The target is the hemerythrin domain-containing protein from Parasphingopyxis.

Target sequence: MRRCGGVREYSMFSNAAKLRVEHHEIAALLMQLEVAVMQAEPMPEQQLVVLRNDLARVLTAHLAFEDEVVYPELLRHPDPSIASLAREFQSEMGGLANRFAQYSSHWTASRVENDWAGFCRATKAMIAGFNERVAREDRELYALLDRLRREAA

Starting binder sequence: NEIDDNIRYLSRLIREYSRHFDRFKRRFKRARDDNDDDDDDDDDDELYDLLKRLLDFYRDAIDFFKRVKKFLEKLQKQ

Everything said here about structure and binding comes from computed predictions, and none of it has been measured in a laboratory.

## Round 1: L54F and F71V

The first round changed two residues on the binder's second helix, L54F and F71V, and the pair was predicted to score far below the starting design, which stayed the incumbent. In the starting model, L54 sat against the target's M31, and F71 lay against the target's F13. Both replacements kept those partners. What disappeared lay elsewhere: the binder's R27 lost its hydrogen bond to Q39, and its Y58 no longer rested on A28. One plausible reason is size, since phenylalanine is bulkier than leucine and valine fills less space than phenylalanine. The round can't say which substitution did the damage.

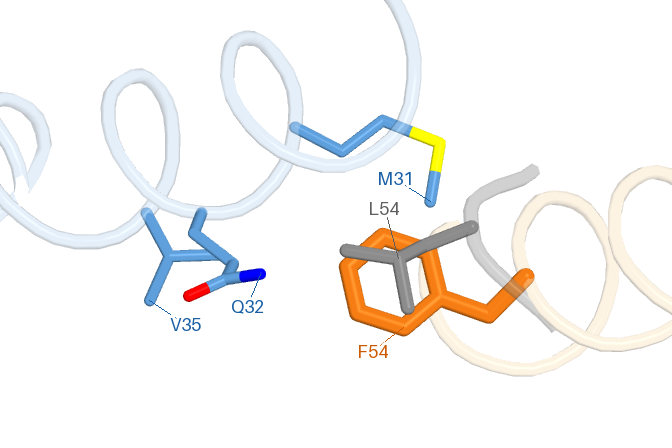
Close-up of L54F, with the old side chain in gray, the new one in orange and the target's M31, Q32 and V35 in blue. Here and below, any dashes link polar atoms that lie close in one sampled model; some don't hold up in repeat predictions, and the text doesn't count them.

## Round 2: N6K and L54V

This round paired N6K, on the first helix, with L54V, on the second. The modelled result was level with the incumbent, so neither was carried forward. N6 had made only slight contact with the target's F13, whereas K6 formed a hydrogen bond to S14. V54 still covered M31 despite being smaller than leucine. Around them, the binder's F24 picked up V35 while its L10 let go of V21. Valine at 54 therefore looked tolerable in this pairing, perhaps because it is still a greasy side chain against a greasy methionine.

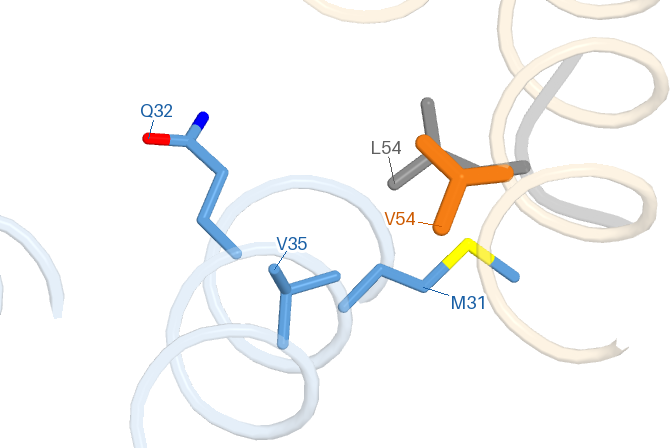
Close-up of L54V beside the target's M31, Q32 and V35.

## Round 3: L13H and E46V

Here L13H on the first helix came together with E46V near the start of the second, and the computed score fell far below the incumbent's, which was kept. Before the change, L13 lay along the target's E25 and E46 lay along M38. Afterward the model gave no trustworthy placement of the binder, so the new contacts can't be read. Histidine is more polar than leucine, which may have weakened the greasy face of the first helix, but valine arrived in the same step and the blame can't be divided.

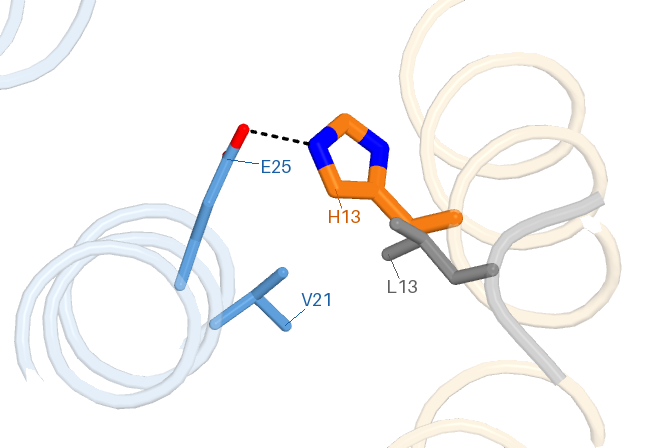
Close-up of L13H, with the target's V21 and E25.

## Round 4: E2S and F64K

E2S, at the beginning of the first helix, was tried with F64K, toward the far end of the second. The prediction put this design far below the incumbent, which remained in place. E2 had both touched the target's Y10 and hydrogen-bonded to it, while F64 had covered R20, V21 and H24. Once again the binder could not be placed with confidence. A likely contributor is charge: lysine brings a positive charge to a spot beside the target's positively charged R20, and it gives up an aromatic ring. The serine may also have played a part.

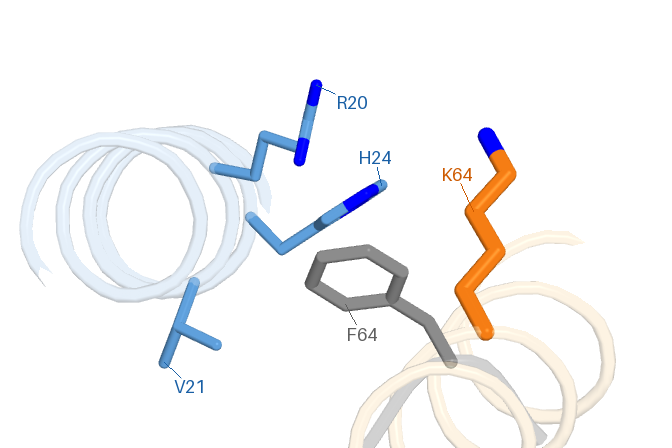
Close-up of F64K, with the target's R20, V21 and H24.

## Round 5: E2I and D38G

Next came E2I, again at the start of the first helix, and D38G, in the loop between the helices. This design was predicted to score above the incumbent and replaced it, so both substitutions were carried forward. I2 gave up the hydrogen bond to the target's Y10 but still lay against that residue, a greasy side chain meeting an aromatic one. Position 38 had no lasting contact with the target before or after. Elsewhere, the binder's L47 gained Q39. The contacts don't settle which substitution brought the gain, and the loop change could have acted through the binder's own shape.

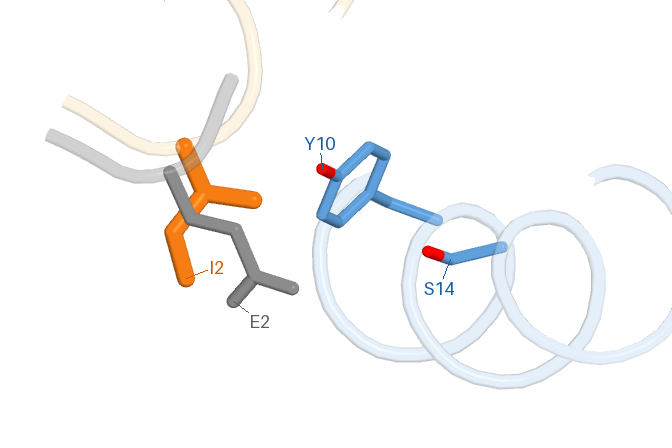
Close-up of E2I, with the target's Y10 and S14.

## Round 6: F57H and A61S

Two neighbors on the second helix changed together, F57H and A61S. The modelled score rose above the incumbent's, and both substitutions were kept. F57 had rested on the target's H24, A27, A28 and M31. H57 held all four and added a hydrogen bond from its side chain to the backbone of H24. A61 had merely touched H24, whereas S61 touched it and hydrogen-bonded to it as well. The probable reason is polarity: these side chains could satisfy polar groups at H24 without giving up the existing coverage. Since they arrived together, their shares can't be separated.

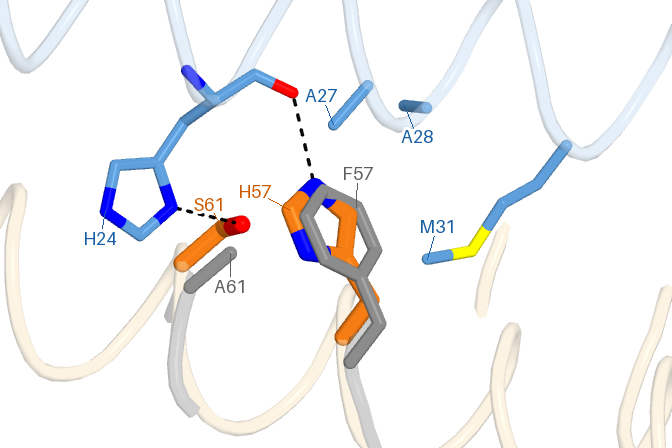
Close-up of F57H and A61S, with the target's H24, A27, A28 and M31.

## Round 7: I2L and Y58T

I2L, on the first helix, was combined with Y58T, on the second, and the prediction came out level with the incumbent, which stayed. Contacts were lost at both sites. L2 no longer held the target's Y10, and T58 kept neither Y58's contact with A28 nor its hydrogen bond to Q32. In partial exchange, the binder's L54 reached Q32. Threonine is much smaller than tyrosine, which probably explains its lost reach. That the score held suggests neither set of contacts was decisive in the model.

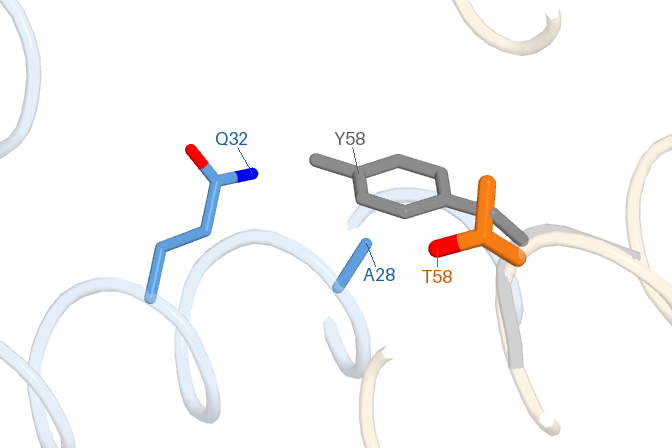
Close-up of Y58T, with the target's A28 and Q32.

## Round 8: L50F and R53A

Both substitutions, L50F and R53A, fell on the second helix, and the computed score dropped far below the incumbent's, so they were discarded. L50 had nestled against the target's E34 and V35. F50 kept E34 but swapped V35 for M38. R53, which had brushed M31 and E34, became an alanine that only grazed M31. The binder's L47 also moved from V35 to M38, and R27 lost its hydrogen bond to Q39. Phenylalanine's extra bulk may have disturbed this stretch, though losing a positive charge near E34 could have contributed.

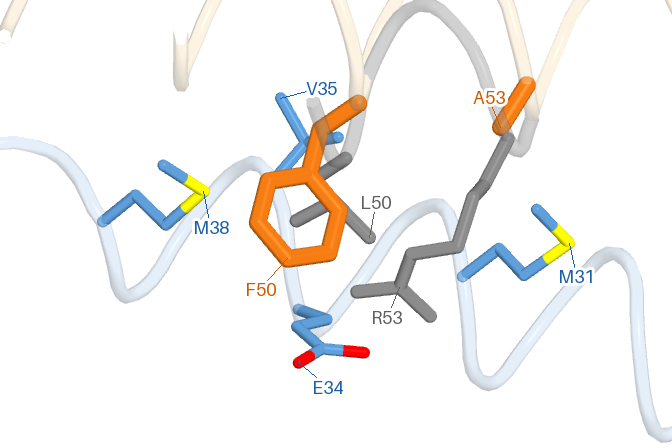
Close-up of L50F and R53A, with the target's M31, E34, V35 and M38.

## Round 9: I2E and F24Y

I2E restored the starting residue at position 2, and F24Y added a hydroxyl to a ring near the end of the first helix. Together they were predicted to be on a par with the incumbent, which was retained. E2 still touched the target's Y10, and Y24 still covered Q32, while the binder's L72 lost its contact with F13. This bears on round 5: with glutamate back at 2 and the score unchanged, isoleucine's advantage there looks less certain, although F24Y might have masked a small loss.

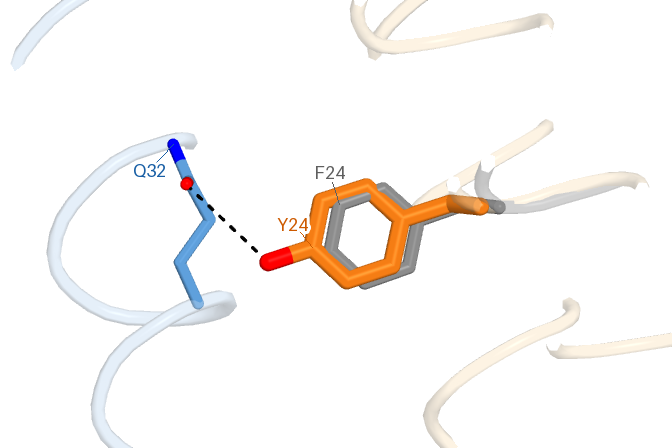
Close-up of F24Y, with the target's Q32.

## Round 10: F24Y and E46A

F24Y returned, now beside E46A on the second helix. The modelled score again matched the incumbent's, and nothing was carried forward. Y24 lay on the target's Q32 just as F24 had. A46, with a much shorter side chain, made only fleeting contact with M38, where E46 had rested. The unchanged score suggests that the E46 contact contributed little. That is chemically reasonable, since a charged side chain has little to gain from a greasy methionine.

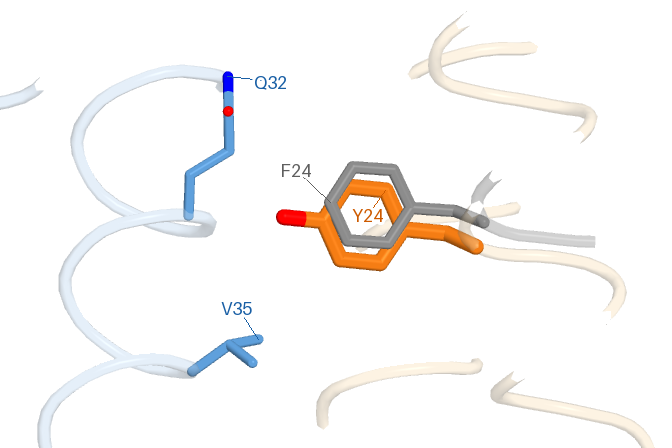
Close-up of F24Y, with the target's Q32 and V35.

## Round 11: D56K and L75E

D56K reversed a charge on the second helix, and L75E put a charge near its end. The prediction was no different from the incumbent's, which stayed. Position 56 faced away from any steady partner on the target both before and after. E75 remained against the target's Y10, where L75 had been, though the binder's L72 lost F13. Position 75 lies close to the end of the binder, where a charged side chain can probably stay partly in water.

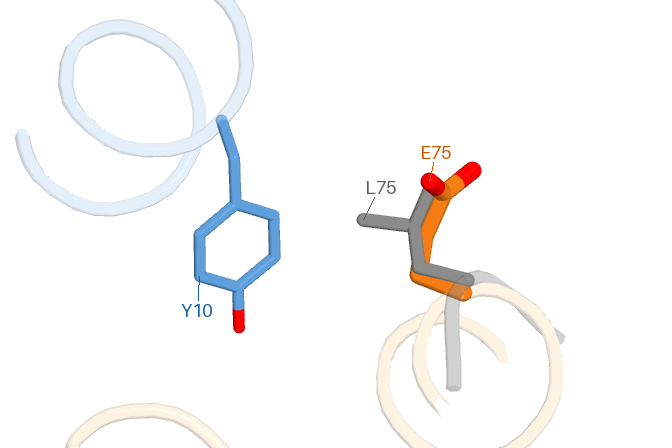
Close-up of L75E, with the target's Y10.

## Round 12: L10F and E46W

L10F enlarged a first-helix residue and E46W enlarged one on the second. This pair was computed to score far below the incumbent, which was kept. Locally, nothing looked wrong: F10 still covered the target's V21, and W46 covered M38 and gained Q39. The losses were along the first helix, where Y9 dropped its hydrogen bond to E25, L13 left E25 and Y17 left A28. Added bulk at one or both sites may have pushed that helix out of register, but the round can't say which.

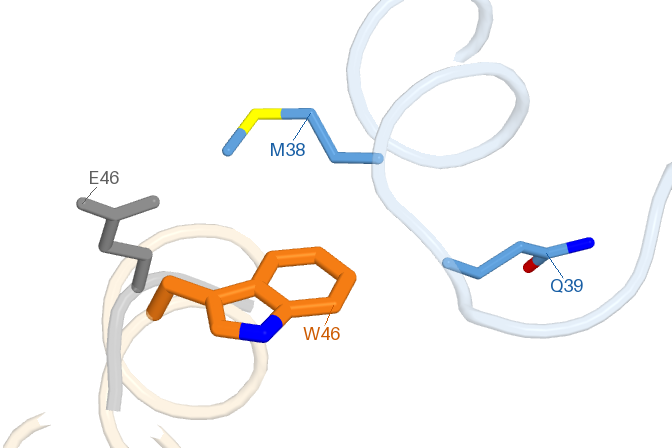
Close-up of E46W, with the target's M38 and Q39.

## Round 13: Y9R and R27Y

Both substitutions were on the first helix, Y9R and R27Y, and the modelled score was below the incumbent's, so neither was adopted. Y9 had hydrogen-bonded to the target's E25, and R9 replaced that with a salt bridge, a sensible match of opposite charges. R27 had hydrogen-bonded to Q39, but Y27 found no lasting partner. The binder's L72 also lost F13. The new salt bridge evidently did not make up for the rest, though the contacts can't show which substitution cost more.

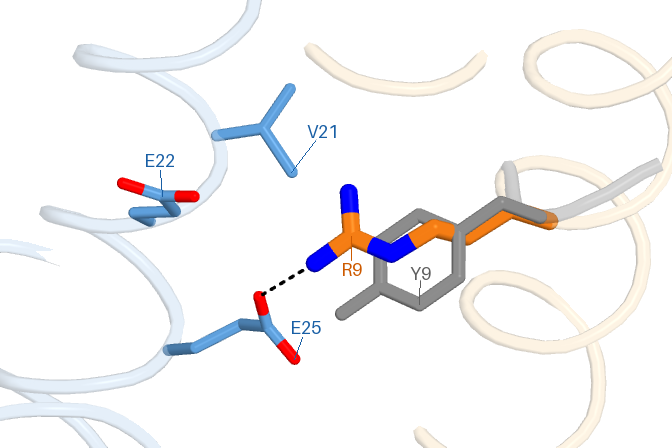
Close-up of Y9R, with the target's V21, E22 and E25.

## Round 14: Y58S and F64Y

Y58S and F64Y, both on the second helix, gave a predicted score below the incumbent's, and the incumbent stood. S58 lost the target's A28 and Q32, as the threonine of round 7 had. Y64 kept R20, V21 and H24. Other contacts went too: R27 with Q39, H57 with A27, and L72 with F13. Because Y58T had been tolerated, the hydroxyl that F64Y adds to a greasy site is a fair suspect, but serine is smaller still and can't be cleared.

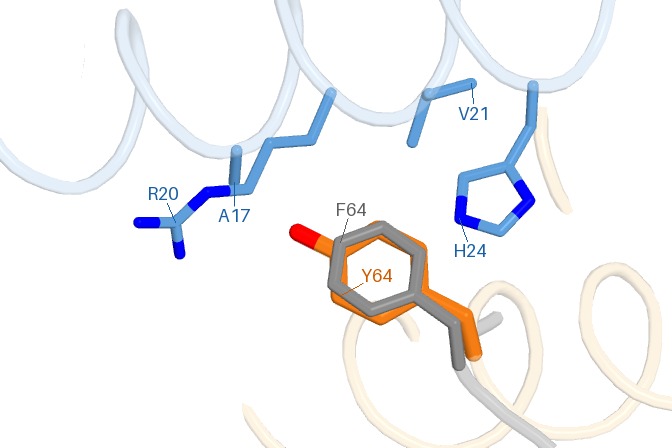
Close-up of F64Y, with the target's A17, R20, V21 and H24.

## Round 15: L50R and F64L

L50R and F64L altered two second-helix sites, and the design was computed to score far below the incumbent, which remained. The whole binder shifted on the target. R50 lost E34 and V35, L64 lost R20, V21 and H24, and the contacts of L47 with V35 and R27 with Q39 went as well. Arginine's charge suits a greasy neighbor such as V35 poorly, and leucine lacks phenylalanine's ring. Either could have helped dislodge the binder.

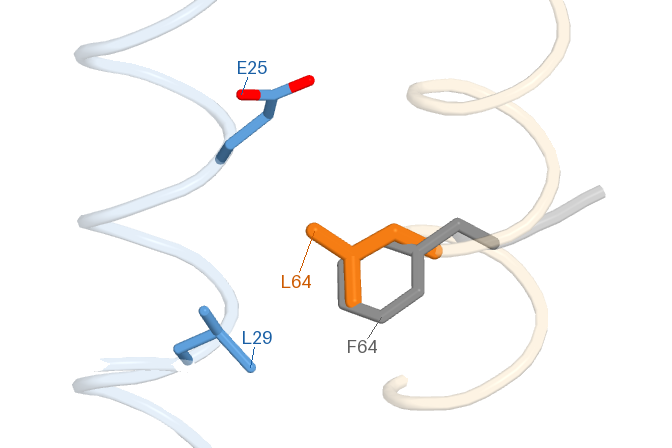
Close-up of F64L, with the old binder laid onto the new pose and the target's E25 and L29 drawn.

## Round 16: Y58F and F65Y

Y58F removed a hydroxyl from the second helix and F65Y added one. The modelled score was indistinguishable from the incumbent's, and neither was carried forward. F58 kept its contact with the target's Q32 but lost the hydrogen bond, along with A28. Y65 stayed on V21 and H24 as F65 had, and L54 gained Q32. With its ring intact, position 65 appeared to accept the extra polarity.

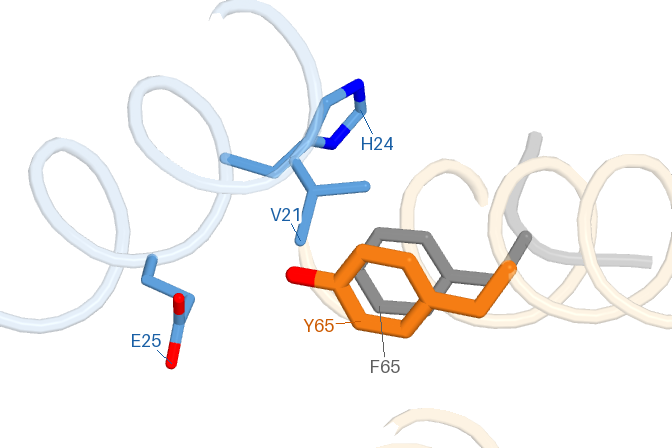
Close-up of F65Y, with the target's V21, H24 and E25.

## Round 17: L13Y and F71H

L13Y, on the first helix, joined F71H, on the second, and the prediction fell far below the incumbent, which was kept. Y13 still lay along the target's E25 and now hydrogen-bonded to it, but the binder's Y9 lost its own hydrogen bond to that same residue. H71 stayed against F13. One hydrogen bond was in effect traded for another, which doesn't explain so large a drop. Histidine is more polar than phenylalanine and may suit F13 less well, but that remains a guess.

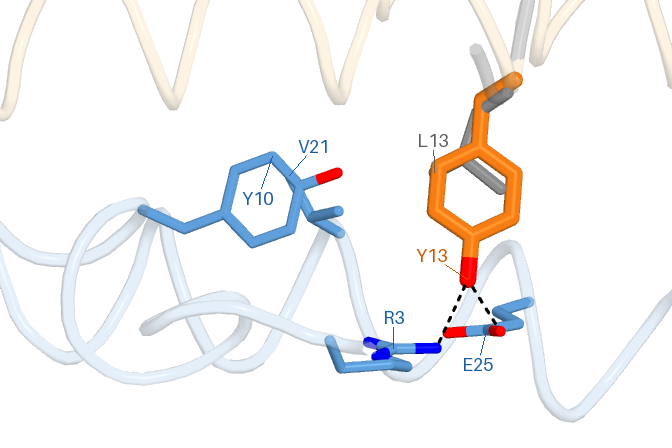
Close-up of L13Y, with the target's R3, Y10, V21 and E25.

## Round 18: F24Y and L75F

F24Y appeared once more, this time with L75F at the end of the second helix, and the computed score was again about equal to the incumbent's. Y24 covered the target's Q32 and here also hydrogen-bonded to it, while F75 held Y10 as L75 had. The additional hydrogen bond brought no visible gain, perhaps because Q32 could already bond with water. The incumbent was unchanged.

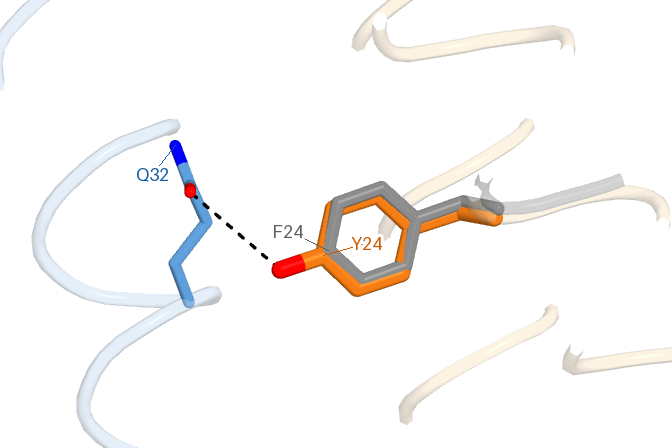
Close-up of F24Y, with the target's Q32.

## The final design

The best design overall was the one from round 6, which carries E2I, D38G, F57H and A61S and was predicted to score above the starting design.

Final binder sequence: NIIDDNIRYLSRLIREYSRHFDRFKRRFKRARDDNDDGDDDDDDDELYDLLKRLLDHYRDSIDFFKRVKKFLEKLQKQ

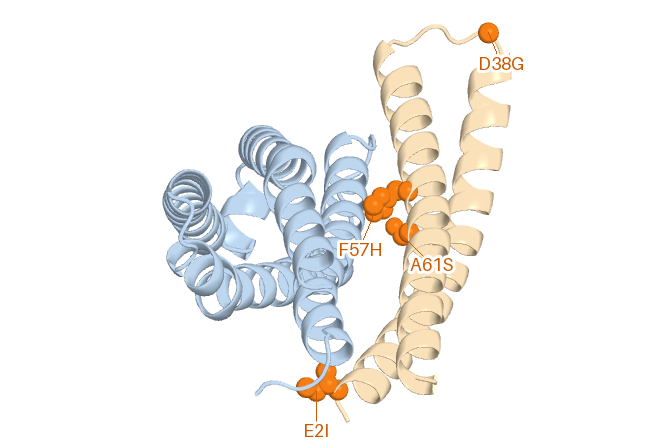
The whole final complex, with the target in pale blue, the binder in pale orange and the side chains that differ from the start as orange spheres.

## What this target wants from a binder

The predictions favor a two-helix binder with a mostly greasy face and polar groups at a few chosen points. The clearest of those points is the target's H24, where H57 and S61 added hydrogen bonds while keeping their coverage, though they were only tested together.

Position 64 called for phenylalanine. Lysine, leucine and tyrosine there all came with lower scores, always alongside another change. Leucine was likewise the best residue seen at 50, where phenylalanine and arginine both accompanied large drops. L13 and F71 are probably worth keeping too, since every design that altered either one fell far behind, again never in isolation. At 54, leucine or valine served, while phenylalanine appeared only in a poor pair.

Other positions were forgiving. Position 24 took phenylalanine or tyrosine, 65 accepted tyrosine, and 75 accepted glutamate or phenylalanine. Position 2 accepted isoleucine, leucine or glutamate, so the gain seen with E2I and D38G can't be pinned on either. At 58, threonine and phenylalanine held level, while serine was seen only in a weaker pair. Alanine was enough at 46.

What to avoid, on these predictions, is positive charge near R20, charge or extra bulk at position 50, and the assumption that a new hydrogen bond or salt bridge will pay for contacts lost elsewhere.